# Reading a nanobody interface, one round at a time

A tryptophan on one of the target's helices offers a broad aromatic surface to a binder, in a site that also includes strands, loops and several lysines. The target is an excinuclease ATPase subunit from Niveibacterium, possibly just one domain of it, and the binder is a 112-residue nanobody.

Target: MKRQLLLAAMAVSLAAPVCARDTELHLPIQDAMNRADAQAKLNDGVKFYFGKQKYGKVDKSLGDDVANTKTNAFNKSDEEACYWTFLSAMIKLQEKAKKLGADAVVDIESYYKKEPFVSDTEFECHAGGLMAGVALRGRYVKLK

Starting nanobody: EVQLVESGGGLVQAGGSLRLSCVASGIISDDDSMAWYRQPPGNERDWVATIVFDMIEYADSVKGRFTVSRDNAKNTLYLQMNSLEPEDTATYYCWDFNREIWGQGTLVTVSS

Computed backbone of the complex, before any changes:
Amino acid sequence: MKRQLLLAAMAVSLAAPVCARDTELHLPIQDAMNRADAQAKLNDGVKFYFGKQKYGKVDKSLGDDVANTKTNAFNKSDEEACYWTFLSAMIKLQEKAKKLGADAVVDIESYYKKEPFVSDTEFECHAGGLMAGVALRGRYVKLK
Amino acid sequence: EVQLVESGGGLVQAGGSLRLSCVASGIISDDDSMAWYRQPPGNERDWVATIVFDMIEYADSVKGRFTVSRDNAKNTLYLQMNSLEPEDTATYYCWDFNREIWGQGTLVTVSS
Repeated sequence: MKRQLLLAAMAVSLAAPVCARDTELHLPIQDAMNRADAQAKLNDGVKFYFGKQKYGKVDKSLGDDVANTKTNAFNKSDEEACYWTFLSAMIKLQEKAKKLGADAVVDIESYYKKEPFVSDTEFECHAGGLMAGVALRGRYVKLK
Repeated sequence: EVQLVESGGGLVQAGGSLRLSCVASGIISDDDSMAWYRQPPGNERDWVATIVFDMIEYADSVKGRFTVSRDNAKNTLYLQMNSLEPEDTATYYCWDFNREIWGQGTLVTVSS
């Protein structure tokens, strides 16, 4: 009697962890705001002041907020995805300002994962293969 | 925890139309960034369209044929698909960018 031992080798495939790309970009606010889509969407009576940009006297402070957005980056350049994502964050600030009766959002800074990046001229964006993320913190005010 | 459930897929002749629904188990709002993706048989998942507020963007392959809309009162994202082509055959997935959750998908088959 010959016993044949069939050793079934379980093929354990070692899947290497797939690290999602996260490229940090600092992009010009002016370029973002000059885009046709931004011009069409950010024209509803709310002014935006970034970093240390000067603004008029404050009549009323209506609170702070963080607009955190992520959007599609698939089949886009990092810059294009970032400009779209920035616009969506800016629209969130604009819509909240309108609801509060604010006429400006001031002291706007990048705030991705609660890490501030303060600039008069640039915003911070994080782009990967599937999505891009922008977070903006600002303060709603009525100006005199 | 929010879950996404797609429905409305099925078999349709080329040139036909279907409307897909993605129902969220929790509240969705205009500032939620949401998308439709599709995975053709044997291929990788492709982006179809994204919506946040009234900003909508479409992949070039579907522009003019597909329309995204959202009904926040029903926590539902829609994809209206017109002038369907066999190349539109795929499993269609709803995605929430901020929550990073997928639905289970709904199969669309377009026969020639």

All structures and effects here come from computational prediction, with no experimental confirmation. Numbering runs sequentially along each chain and follows no antibody scheme. Mutations are always in the binder, and each round is compared with the baseline, the best design so far.

## Round 1: F53P and F97G

In CDR2, F53 rests against the target's helical residues I91, K92 and E95. In CDR3, F97 covers the target's strand residues K70, T71, N72 and M131. With both replaced, computed binding drops sharply. P53 retains only K92, and G97 just grazes K70. Losing two large rings probably strips away much of the packing, though their shares cannot be separated.

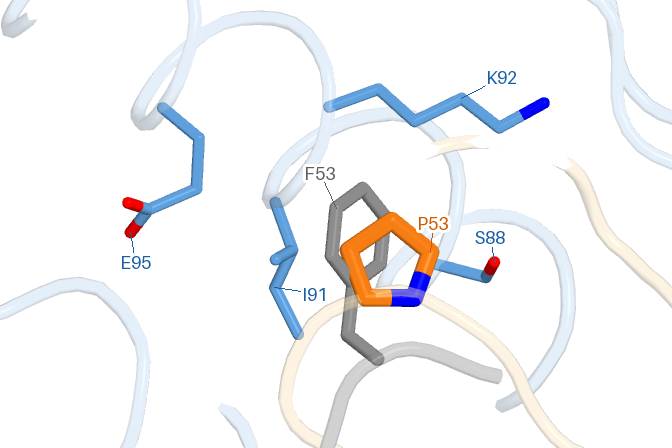
F53P beside target S88, I91, K92 and E95, with the old side chain gray, the new one orange and target residues blue. Only one of the repeated predictions is pictured each time, with dashes for its possible hydrogen bonds; the text goes by what most predictions agree on, which may be fewer bonds.

## Round 2: V52T and D54G

Within CDR2, V52 touches the target's S88, and D54 forms a salt bridge with its K41. The double mutant is predicted to bind more tightly and becomes the baseline. T52 now meets the target's tryptophan, W84, while the backbones of G54 and F53 hydrogen-bond to K41 and S88, respectively. Glycine's flexibility may let the loop settle against the target, but either mutation could be responsible.

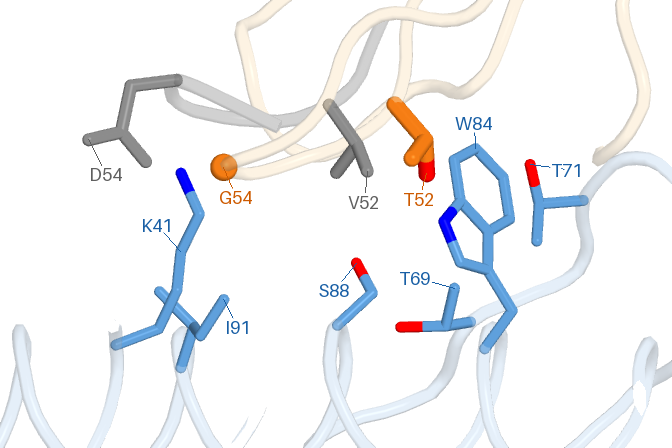
V52T and D54G near target K41, T69, T71, W84, S88 and I91.

## Round 3: E57Y and F97D

E57, in CDR2, hydrogen-bonds to the target's N72, forms a salt bridge with K76 and leans on W84. F97 still covers K70, T71, N72 and M131. Computed binding falls steeply, and both mutations are discarded. The modelled complex is too uncertain to read contacts from. Removing a charge pair while putting a carboxylate in place of a packed ring plausibly unsettles it.

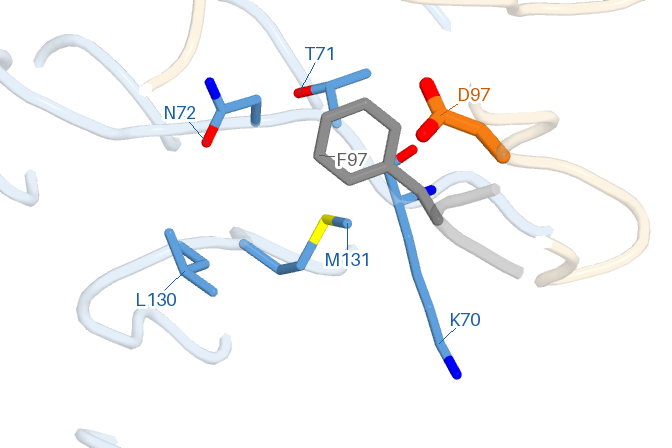
F97D with target K70, T71, N72, L130 and M131.

## Round 4: D31A

D31, in CDR1, lies against the target's K92 and hydrogen-bonds to it through its own backbone. The alanine variant is predicted to bind much more weakly and is dropped. A31 still touches K92, but the backbone hydrogen bonds of F53 and G54 vanish too. A polar side chain here may help position the neighboring loop, although the contacts do not show how.

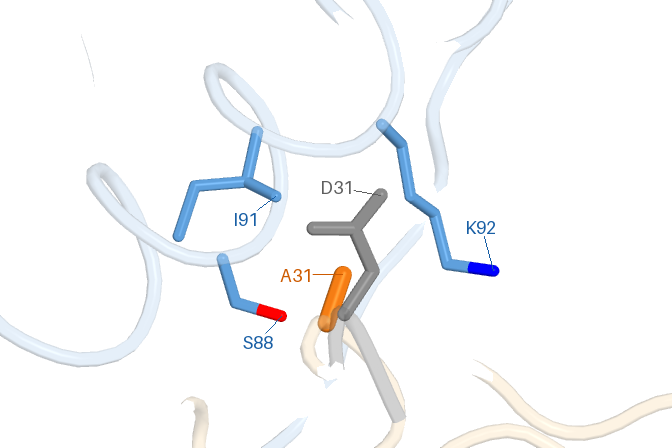
D31A near target S88, I91 and K92, with the old binder overlaid on the new pose.

## Round 5: M55I

M55, in CDR2, nestles among the target's K41, W84, L87, S88 and I91. Isoleucine sends computed binding far down, so methionine stays. I55 reaches only W84 and S88, and T52 loses touch with W84. Isoleucine is hydrophobic too, but its branch next to the backbone probably fits this patch poorly.

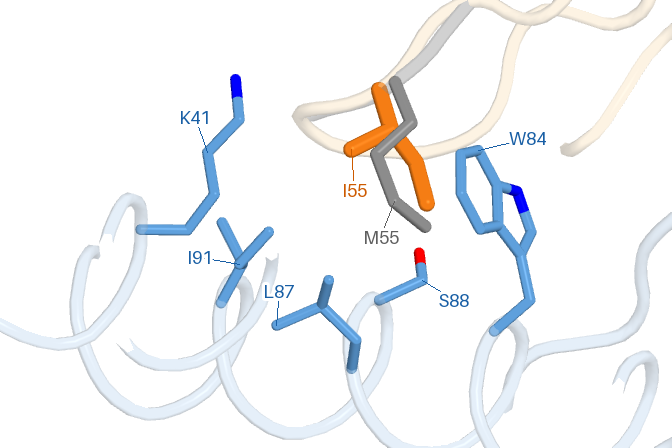
M55I among target K41, W84, L87, S88 and I91.

## Round 6: F97Y

This mutation adds a hydroxyl to the ring covering the target's K70, T71, N72 and M131. Computed binding goes up, and Y97 joins T52 and G54 in the baseline. Tyrosine touches the same four residues, so the contacts do not explain the gain. Its hydroxyl may suit the partly polar surroundings while the ring preserves the packing.

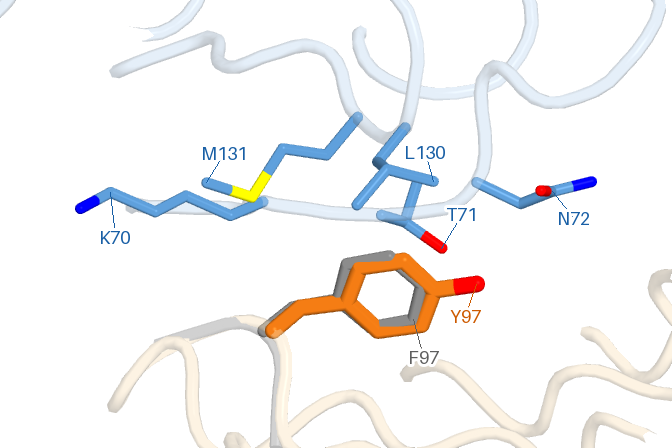
F97Y against target K70, T71, N72, L130 and M131.

## Round 7: T50H

T50, a small CDR2 residue, sits against the target's N72. With histidine there, the nanobody is predicted to bind far more weakly, and T50 is kept. H50 touches T71 and W84 as well as N72, but the binder's S33 loses its packing on T71, and T52 its hydrogen bond to that residue. The ring seems to crowd out its neighbors.

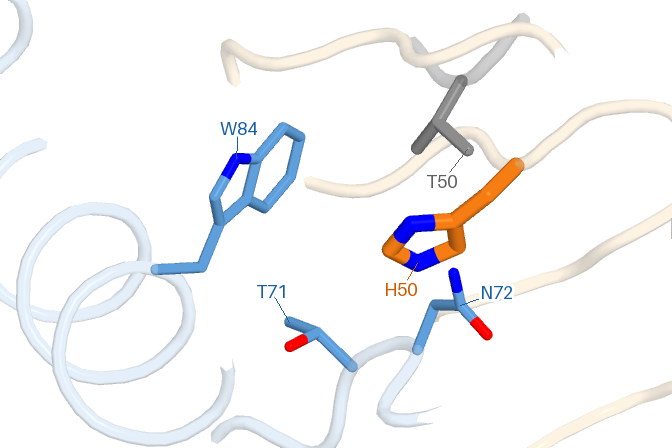
T50H next to target T71, N72 and W84.

## Round 8: M55L

In the current baseline, M55 contacts the target's W84, L87, S88 and I91. Leucine leaves computed binding essentially unchanged and is not adopted. L55 keeps all four partners and also touches K41. Leucine branches farther from the backbone than isoleucine, which suggests that shape matters here as well as hydrophobicity.

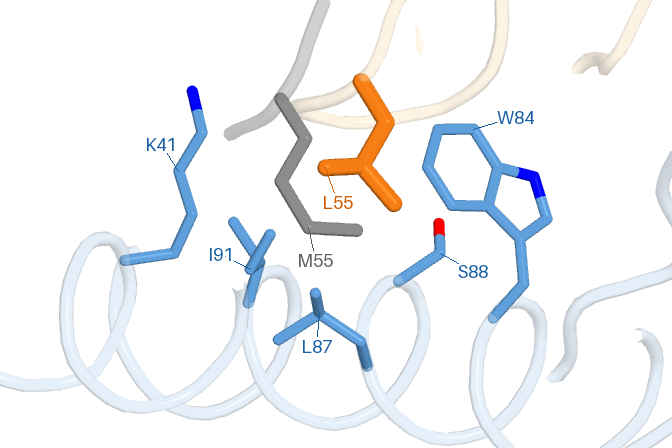
M55L among target K41, W84, L87, S88 and I91.

## Round 9: N98M

N98, in CDR3, only brushes the target's K70. Computed binding holds about level with methionine, so the baseline stands. M98 lies against the target's N68 and K70, but covering these polar residues at the edge of the site apparently adds little.

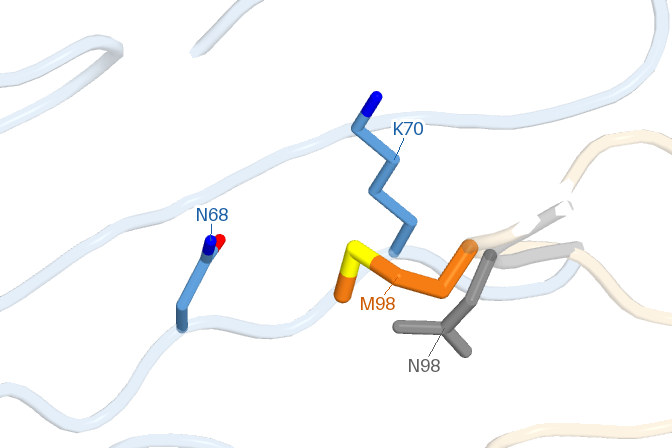
N98M beside target N68 and K70.

## Round 10: Y97H

Y97 spans the target's K70, T71, N72 and M131. The histidine version is predicted to bind more weakly, so tyrosine remains. H97 keeps those partners and even adds a hydrogen bond to the backbone of N72. Its smaller, more polar ring probably covers the surface less well, a cost the new bond does not repay.

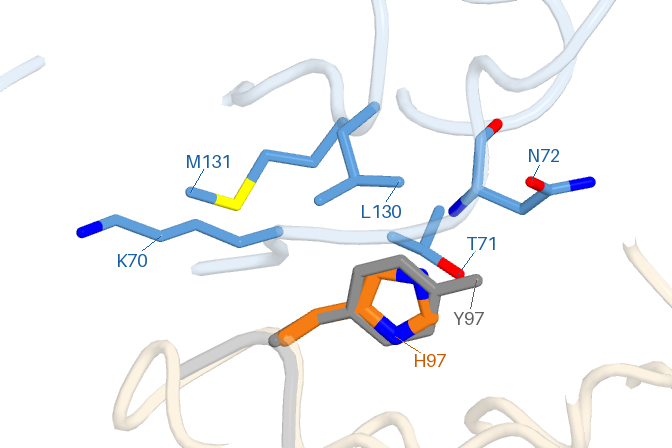
Y97H against target K70, T71, N72, L130 and M131.

## Round 11: M55V and E57S

Both M55 and E57 touch the target's W84. M55 also meets L87, S88 and I91, while E57 bonds to N72 and K76. Shortening both brings a large fall in computed binding, and neither change is kept. V55 retains W84 and L87, and S57 only W84. Valine shares isoleucine's early branch, and serine cannot form a salt bridge, so both may contribute.

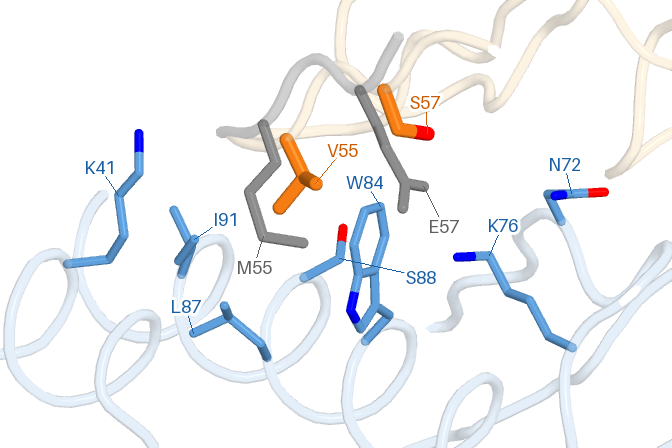
M55V and E57S with target K41, N72, K76, W84, L87, S88 and I91.

## Round 12: F53E

F53 lies along the target's I91, K92 and E95, with its backbone hydrogen-bonded to S88. Computed binding goes down markedly with glutamate, and F53 stays. E53 still touches I91 and K92, but forms no salt bridge and loses both E95 and the backbone bond. This stretch of helix seems to favor a broad nonpolar face, and E95 may repel another acid.

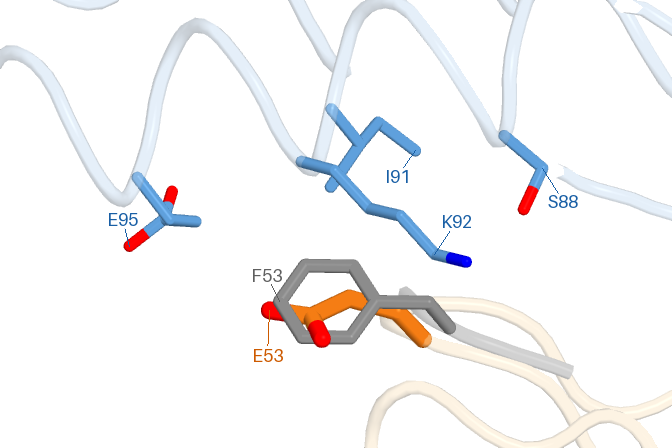
F53E along target S88, I91, K92 and E95.

## Round 13: I56W

I56, in CDR2, has only glancing contact with the target's W84. Tryptophan is predicted to bind about as tightly and is not carried forward. W56 makes the same marginal contact despite its bulk, so this side chain probably points mostly away from the target.

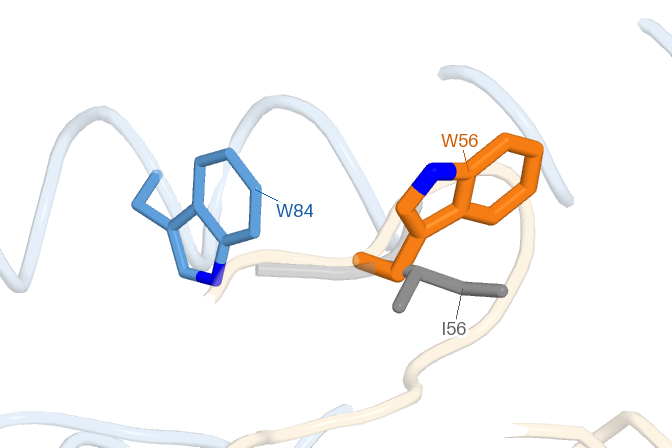
I56W near target W84.

## Round 14: D31N and I56L

D31 hydrogen-bonds through its backbone to the target's K92, and I56 skims W84. Together, the mutations make no appreciable difference to computed binding, and the baseline is retained. L56 still skims W84, while N31 loses the hydrogen bond and hardly meets K92. Both that bond and the negative charge appear dispensable. Asparagine's similar size and polarity may preserve something alanine could not.

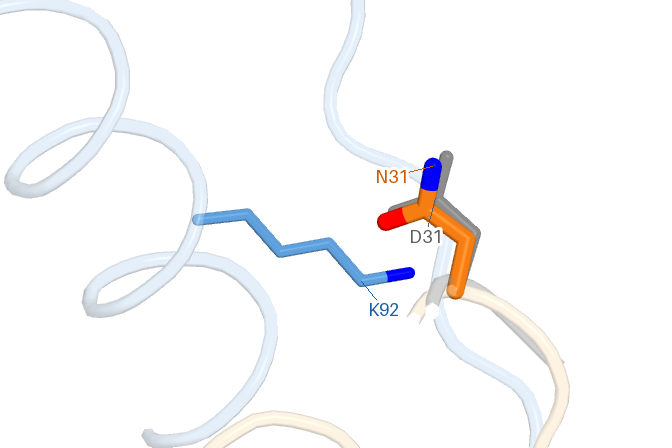
D31N beside target K92.

## Round 15: E57M

E57 links to the target's N72 and K76 while resting on W84. On swapping in methionine, computed binding goes down a long way, so glutamate is kept. M57 still touches W84 but loses the hydrogen bond and the salt bridge, and the binder's S33 and T50 lose packing contacts. This lone mutation points to the carboxylate as important, in line with the paired changes in rounds 3 and 11.

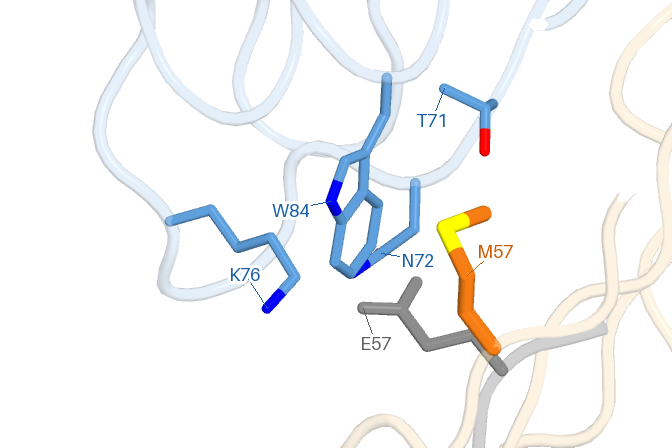
E57M with target T71, N72, K76 and W84.

## The resulting design

The best design is the round 6 baseline, carrying V52T, D54G and F97Y. It is predicted to bind much more tightly than the starting nanobody, and its interface is modelled with confidence.

Final nanobody: EVQLVESGGGLVQAGGSLRLSCVASGIISDDDSMAWYRQPPGNERDWVATITFGMIEYADSVKGRFTVSRDNAKNTLYLQMNSLEPEDTATYYCWDYNREIWGQGTLVTVSS

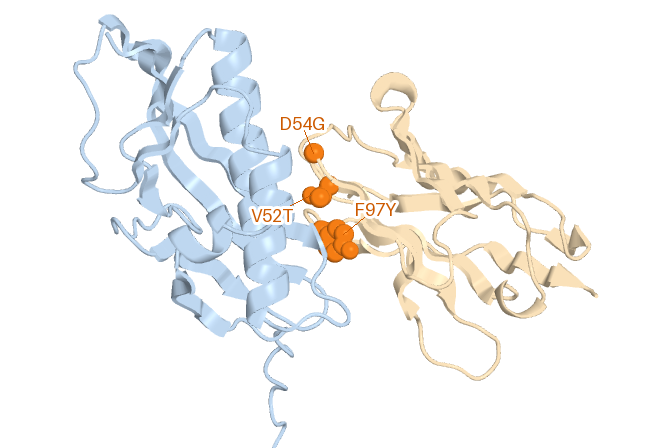
The whole final complex, with the target pale blue, the binder pale orange and the side chains that differ from the start shown as orange spheres.

## What this target wants from a binder

On the helical side, the predictions favor phenylalanine at binder position 53, against the target's I91, K92 and E95, and methionine or leucine at 55, against W84, L87, S88 and I91. T52 and G54 are favored as a pair. Glutamate at 57 ties the site together by reaching the target's N72, K76 and W84.

Over the strands, the predictions favor a six-membered aromatic ring at binder position 97, with tyrosine ahead of phenylalanine, and a small residue such as threonine at 50. Position 31 appears to suit aspartate or asparagine, while 56 and 98 tolerate the changes tried.

The predictions argue against alanine at 31, bulk at 50, an acid at 53, branching next to the backbone at 55, loss of the carboxylate at 57 and a smaller ring at 97.